Mutating a nanobody against a Pseudomonas virulence factor

The target was a quorum-sensing-regulated virulence factor from Pseudomonas.

Target sequence: MLRLTVPSIALLLALPFSVQAASLKDFELNKMLKDVAQKSNETLPREINEHILEVAYTVEDNQLIDHLSVQSDYAQSMRDNPKVVYLQMGASVCRNVNYRKLMAQGAIMRYEFTENKSNRPVASVRFVESDCPKEPPAKKK

Starting nanobody, numbered sequentially along the chain: QVQLVESGGGLVQAGGSLRLSCAASGFTVSSRNMYWYRQAPGKEREWVAAIQHFRDSTEYADSVKGRFTISRDNAKNTVYLQMNSLKPEDTAVYYCYVLDFQEYWGQGTQVTVSA

A model of the two together, with the target as the first chain:
């Protein structure tokens, strides 16, 4: 009857976590944004108003991208007024508590407007937390 | 930081073909809607083709539909315009374009179609 010798065990090495922690934060935000996009896409497409259709959300790294389709008879007025588009979208984003929480974690809220059918560009705007007031304005629904 | 560099233009006889390339840097072409425009001498710059990133859909101006094809190679970060059945009226400087908060244009590549 032979006794077996216990083999030598390779020592587990502790890896420095600091590099992995930075990658993990970026990975966690990206995964969170993908979950947001997936949930949002379940109710799309939808009309925002008579001129604008919300088509889909996509994610690129830390960017949550809302794709909007603009009716042709409205597209040129948006092209001619990029500051108005930026200010109106910014006000809406900065009032949204959930988007503010995402931006506080490093997310970029991005909006891409294209003309219906032709897909010609209409507007492109993006927002980070520093673009918003320190506190959201108090607002009734 | 965003740069677009077109290449592949040249002189070609009517009925011929050319393939234009737009090498992009500072962003990934898979994540942006990309466009070709052209400008003939003495005319305003006009839209030619679009490729959307999230639906993989393409659209064309009526004057080129059926003859031109926009495509991309994500591995090379490059957008293409395949131009077939070229006509003298296709003579123009061709520009790659992206709208990414700001407008970004390439330097353009000359296409000349001789009768």
């Amino acid at each position: 009857m032979l006794r077996l010798t216990v083999p030598s065990i390779a020592l587990l090495l502790a890896l420095p976590f600091s590099v992995q922690a930075a990658s993990l934060k970026d990975f966690e935000l990206n995964k969170m944004l993908k979950d947001v996009a997936q949930k949002s896409n379940e109710t799309l497409p939808r009309e925002i108003n008579e001129h604008i259709l919300e088509v889909a959300y996509t994610v690129e790294d830390n960017q949550l991208i809302d794709h909007l389709s603009v009716q042709s008879d409205y597209a040129q007025s948006m092209r001619d007024n990029p500051k108005v588009v930026y200010l109106q979208m910014g006000a809406s984003v900065c009032r949204n508590v959930n988007y503010r929480k995402l931006m506080a974690q490093g997310a970029i809220m991005r909006y891409e407007f294209t003309e219906n059918k032709s897909n010609r560009p209409v507007a492109s705007v993006r927002f980070v937390e520093s673009d918003c007031p320190k506190e959201p304005p108090a607002k009734k629904k | 930081q965003v740069q677009l560099v077109e290449s592949g233009g040249g002189l070609v006889q009517a009925g011929g073909s050319l393939r234009l390339s737009c090498a992009a840097s500072g962003f990934t072409v898979s994540s942006r809607n990309m466009y070709w425009y052209r400008q003939a001498p003495g005319k305003e710059r006009e839209w030619v083709a679009a490729i959307q990133h999230f639906r993989d859909s393409t659209e064309y101006a009526d004057s080129v539909k059926g003859r031109f094809t926009i495509s991309r190679d994500n591995a090379k970060n490059t957008v293409y315009l395949q131009m077939n059945s070229l006509k003298p009226e296709d003579t123009a400087v061709y520009y790659c374009y992206v709208l990414d908060f700001q407008e970004y244009w390439g330097q353009g590549t000359q296409v000349t179609v001789s009768a």

All structures and binding outcomes described here came from computation, and none was measured.

1. The first variant carried D100E, in the nanobody's CDR3. Predicted binding was greatly diminished, and the starting design remained the incumbent. Asp100 had only grazed the target's Arg110, Ser124 and Arg126, and with Glu100 the complex could not be modelled reliably. Glutamate keeps the negative charge and adds just a methylene group, so the extra length may have been a problem, but such faint contacts did not explain so large an effect.

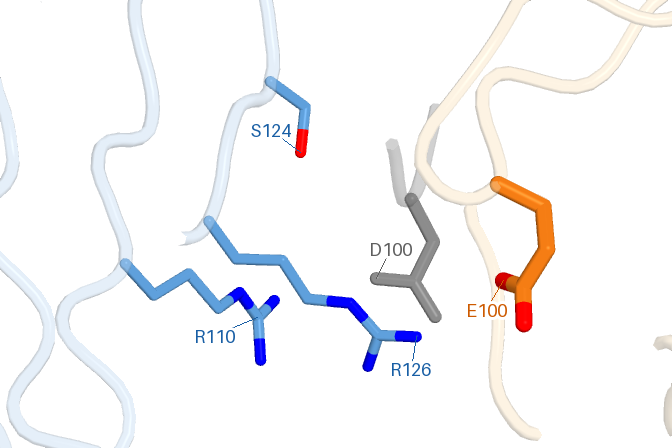
D100E is shown with target Arg110, Ser124 and Arg126, with the old side chain gray, the new one orange and target residues blue. Each close-up shows one of several predicted models, with close polar atoms joined by dashes; some don't hold up in repeat predictions, and the text doesn't count them.

2. With R55Q in CDR2, the nanobody was predicted to bind less strongly, and the mutation was dropped. Its Arg55 had lain at the fringe of the interface, brushing the target's Val55, and glutamine did the same. The mutation removed a positive charge, but the contacts offered no reason why that mattered.

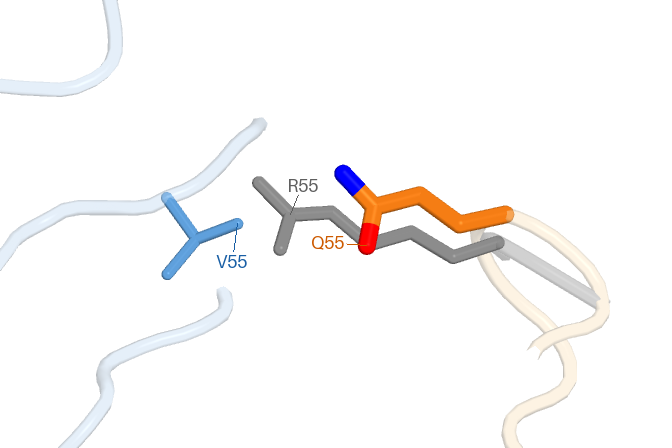
R55Q is shown with target Val55.

3. By the model's reckoning, the CDR2 variant H53R was a far weaker binder than the incumbent. His53 had rested against the target's His67, whereas the arginine variant had no trustworthy placement on the target. A compact ring had given way to a long, charged chain, which perhaps could not be accommodated there. Histidine stayed.

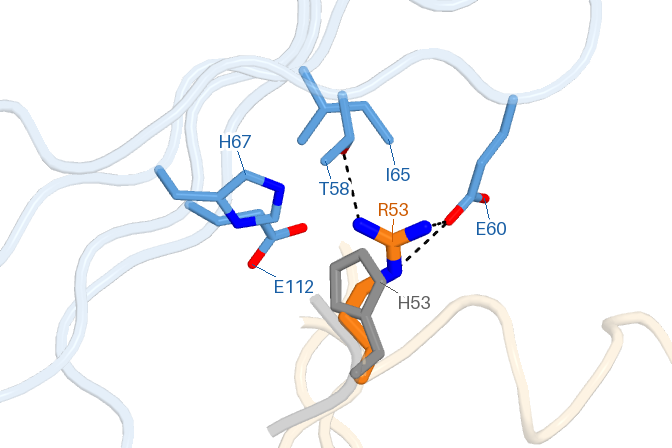
H53R is shown with target Thr58, Glu60, Ile65, His67 and Glu112.

4. As a result of F101W in CDR3, much predicted affinity was lost. Phe101 had packed against the target's Tyr86 and Arg126 while its backbone hydrogen-bonded to Ser124. No convincing complex emerged with tryptophan, whose larger ring system may have been hard to fit while holding the backbone in place. The starting design was still the incumbent.

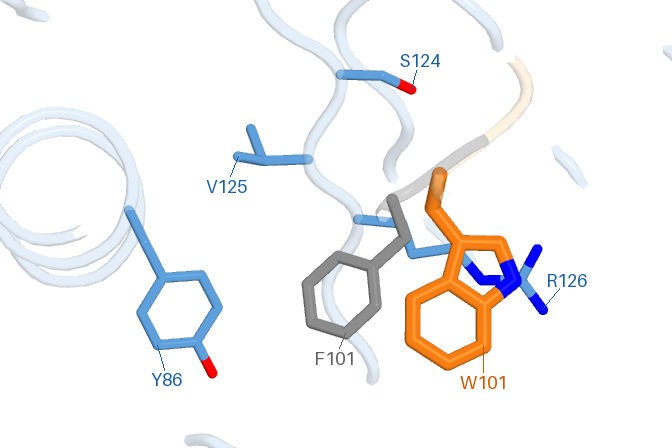
F101W is shown with target Tyr86, Ser124, Val125 and Arg126.

5. Next came E59N, in CDR2. Predicted binding was enhanced, and this variant became the incumbent. Glu59 had lain against the target loop containing Lys117, Ser118 and Asn119 without forming a salt bridge to the lysine. Asn59 still touched Ser118 and Asn119, and it added hydrogen bonds to the Lys117 backbone and to Asn119. An amide can donate hydrogen bonds as well as accept them, while a carboxylate only accepts, which probably made asparagine the better partner for this polar loop.

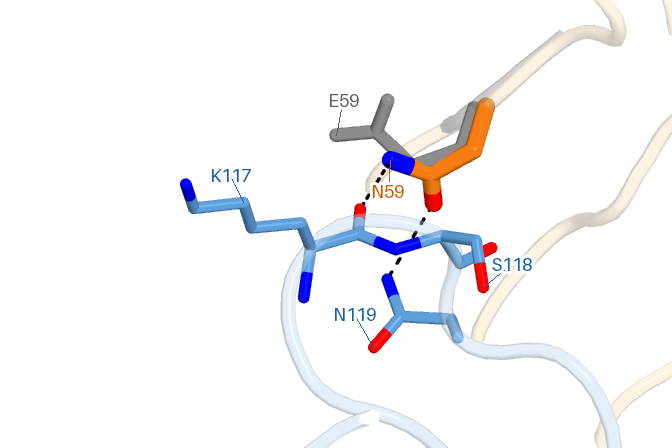
E59N is shown with target Lys117, Ser118 and Asn119.

6. When N33R was introduced into CDR1, the nanobody was expected to bind less strongly, so Asn33 was kept. The asparagine had made only glancing contact with the target's Glu112 and Thr114. Arg33 packed against Thr114 and hydrogen-bonded to His67, but elsewhere the nanobody's Gln52 lost its hydrogen bond to Asn119, and its His53 came away from His67. The long side chain seemed to have made its own contacts at its neighbours' expense, a reason to inspect the whole interface after any mutation.

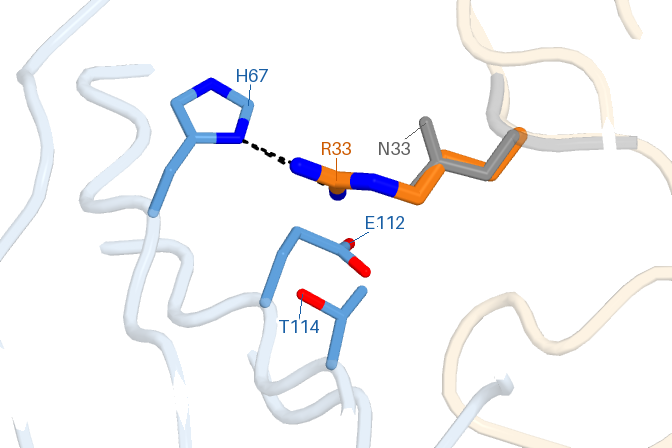
N33R is shown with target His67, Glu112 and Thr114.

7. F101W was tried again, now alongside Asn59, and the model judged it a weaker binder than the incumbent. In this background Phe101 had touched the target's Val125 and Arg126 and made its backbone hydrogen bond to Ser124. Trp101 retained only the Arg126 contact. Further away, the nanobody's His53 left His67 and hydrogen-bonded to Glu60, while its Ser31 lost its bond to that glutamate. The bulkier ring appeared to disturb both the local backbone and the wider fit, and it was again set aside.

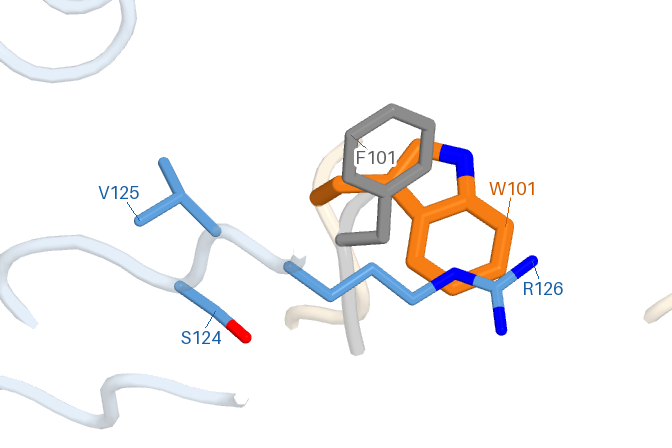
F101W is shown with target Ser124, Val125 and Arg126.

8. Through Q52T in CDR2, predicted affinity was gained, and the mutation joined E59N in the incumbent. Gln52 had both packed against the target's Asn119 and hydrogen-bonded to it, whereas Thr52 kept only the packing. The contacts alone therefore did not explain the gain. A short, branched side chain has less freedom to lose on binding, and the hydrogen bond may have been dispensable because the nanobody's Asn59 also engaged Asn119.

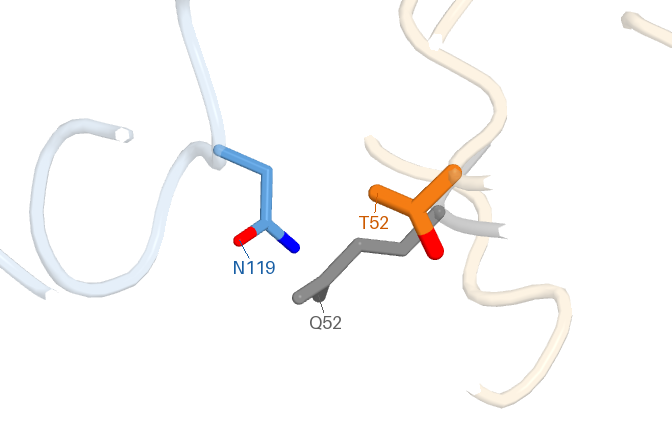
Q52T is shown with target Asn119.

9. N33R was then examined in the design carrying Thr52 and Asn59. Predicted binding was sharply diminished, and the incumbent stood. As before, arginine replaced a light touch on the target's Glu112 and Thr114 with packing on Thr114 and a hydrogen bond to His67. The nanobody's His53 again lost His67, and its Ser31 lost a backbone hydrogen bond to Arg110. Its Arg32 moved away from the like charge of the target's Arg126, but any relief was evidently too small. The results in both backgrounds suggested that arginine here crowded the surrounding interface.

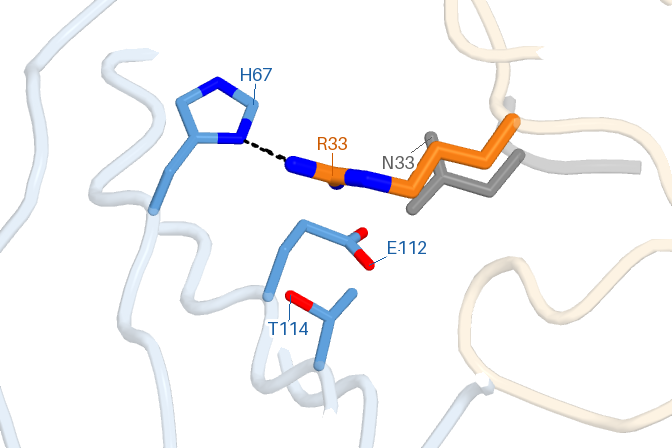
N33R is shown with target His67, Glu112 and Thr114.

10. Given both S31R in CDR1 and F101Q in CDR3, the nanobody was predicted to bind more strongly, and both mutations were carried forward. Ser31 had hydrogen-bonded to the target's Glu60 and, through its backbone, to Arg110. Arg31 instead lay against Glu60 and formed salt bridges with Glu60 and Asp61, a natural match for that acidic patch. Gln101 preserved the backbone bond to Ser124 and packed against Arg126, whereas Phe101 in the incumbent had leaned on Tyr86. Meanwhile, the nanobody's Arg32 stopped packing against Arg110, and its His53 left His67, so that histidine contact was apparently not essential. The salt bridges were a plausible source of the gain, but neither mutation was tested alone, and the credit could not be divided.

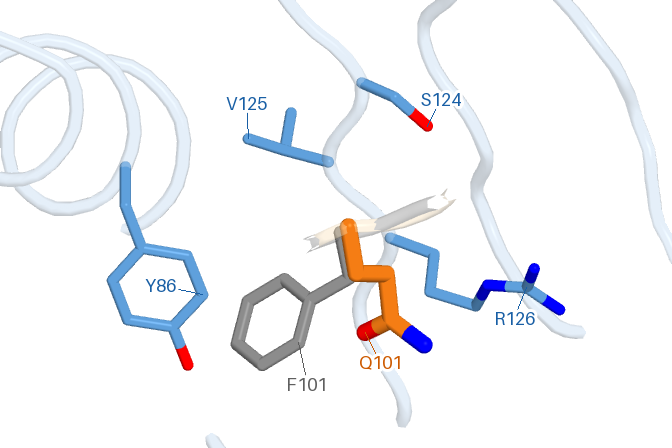
F101Q is shown with target Tyr86, Ser124, Val125 and Arg126.

11. The variant combining Y97F and D100E, both in CDR3, was computed to be a far weaker binder than the incumbent, and neither mutation was kept. Phe97 sat against the target's Pro121 as Tyr97 had. Asp100 by now formed a salt bridge with Arg126 while lying near the like charge of Glu112, and Glu100 kept the bridge without that unfavorable neighbour. Nothing in these contacts accounted for the decline. D100E had done badly alone in the first variant, which made it a suspect, but the loss of the tyrosine hydroxyl was never tested separately.

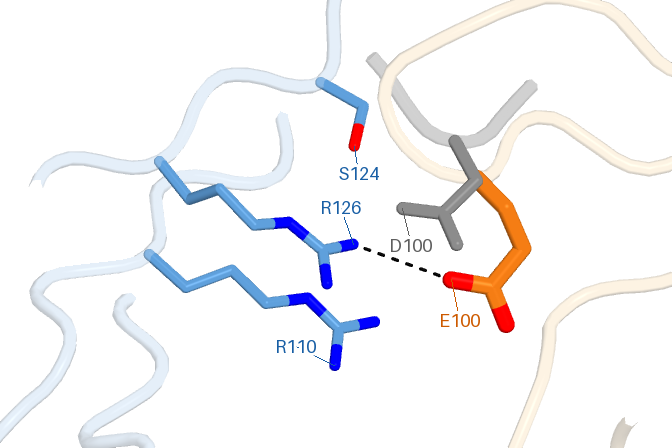
D100E is shown with target Arg110, Ser124 and Arg126.

12. As a result of F54M in CDR2, predicted affinity fell steeply. Phe54 had covered the target's Val55, Ala56, Thr58 and His67, on its strands. In the variant the nanobody shifted position, and Met54 lay against Glu47, Glu50, His51, Leu53 and Gln71 instead. Methionine is hydrophobic too, but it is flexible and lacks a flat face, so the ring's shape was probably helping to anchor the nanobody. Phenylalanine was retained.

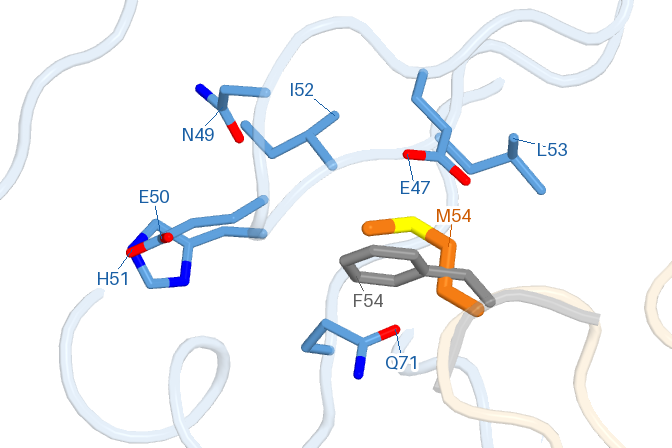
F54M is shown with target Glu47, Glu50, His51, Leu53 and Gln71.

13. The following variant tested Y35L, in CDR1. Predicted binding was greatly diminished, leaving the incumbent unchanged. Tyr35 had hydrogen-bonded to the backbone of the target's Asn119 and packed against Arg120 and Pro121. With leucine, no dependable binding arrangement was found. Leucine has neither the hydroxyl nor the aromatic ring, and either or both may have been needed to hold this loop.

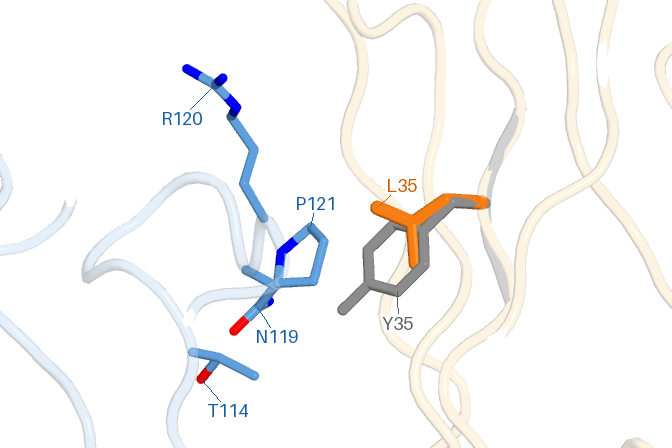
Y35L is shown with target Thr114, Asn119, Arg120 and Pro121.

14. With F54Q in CDR2, the nanobody was expected to bind far less strongly, and Phe54 again stayed. The ring's packing against the target's Val55, Ala56, Thr58 and His67 gave way to a complex too uncertain to interpret. A polar amide is a poor cover for a largely nonpolar patch. Since methionine had also fared badly, the position seemed to need a rigid, aromatic surface as well as hydrophobicity.

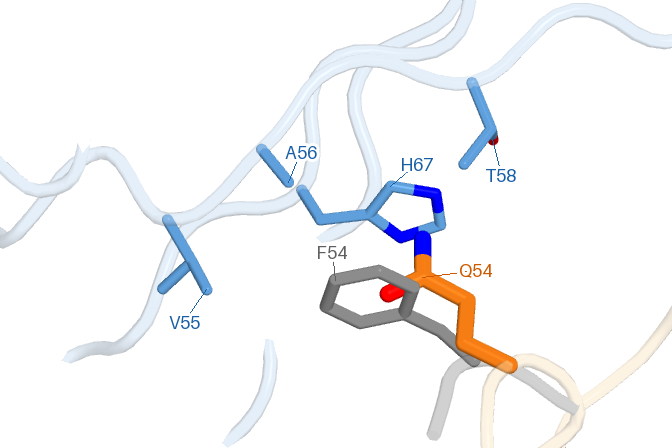
F54Q is shown with target Val55, Ala56, Thr58 and His67.

15. By the model's reckoning, the CDR3 variant Q101H was a much weaker binder than the incumbent, and it was discarded. His101 maintained the backbone hydrogen bond to the target's Ser124, but it packed against Tyr86 where Gln101 had packed against Arg126. Flexible glutamine may have fitted along the arginine better than a ring did. That was only a partial explanation, since tryptophan had touched Arg126 and still done poorly, and phenylalanine had served in earlier incumbents.

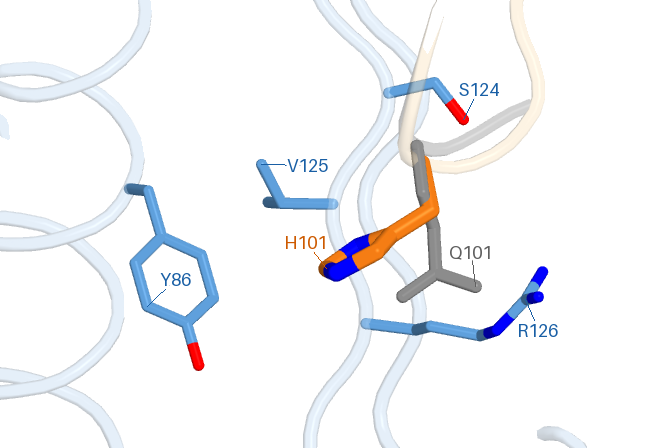
Q101H is shown with target Tyr86, Ser124, Val125 and Arg126.

The best design overall was the tenth variant, carrying S31R, Q52T, E59N and F101Q. It was predicted to bind far better than the starting nanobody, and its interface was modelled with confidence.

Final sequence: QVQLVESGGGLVQAGGSLRLSCAASGFTVSRRNMYWYRQAPGKEREWVAAITHFRDSTNYADSVKGRFTISRDNAKNTVYLQMNSLKPEDTAVYYCYVLDQQEYWGQGTQVTVSA

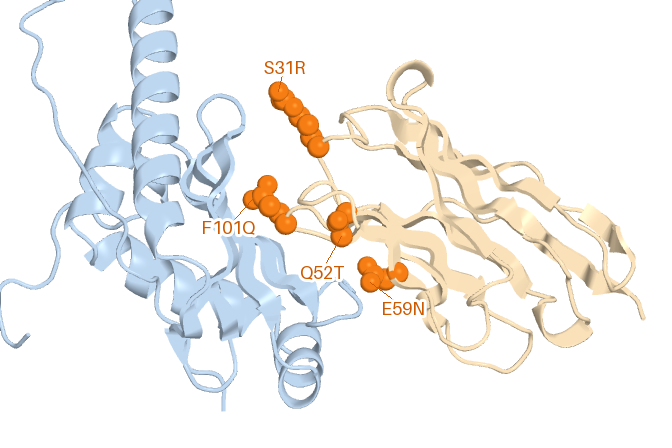
The final complex is shown with the target pale blue, the nanobody pale orange and side chains that differ from the start as orange spheres.

Against this target, the predictions favored a binder with an aromatic anchor, Phe54, on the target's Val55, Ala56, Thr58 and His67. They also favored close engagement of the target loop from Lys117 to Pro121, using the nanobody's Tyr35 for packing and hydrogen bonding, a neutral amide at position 59 and a short threonine at position 52. The nanobody's Trp47, Tyr97 and Leu99 added packing along this loop and the following strand, though none was mutated alone.

The best design also matched charges, with its Arg31 and Arg32 facing the target's acidic Glu60 and Asp61 patch and its Asp100 facing Arg126. Its Gln101 lay against Arg126 and kept the backbone hydrogen bond to Ser124, although Gln101 and Arg31 were supported only as a pair over the residues they replaced. In the binder, the predictions argued against arginine at 33 or 53, glutamine at 55, glutamate at 100, tryptophan or histidine at 101, and giving up the aromatic rings at 35 and 54.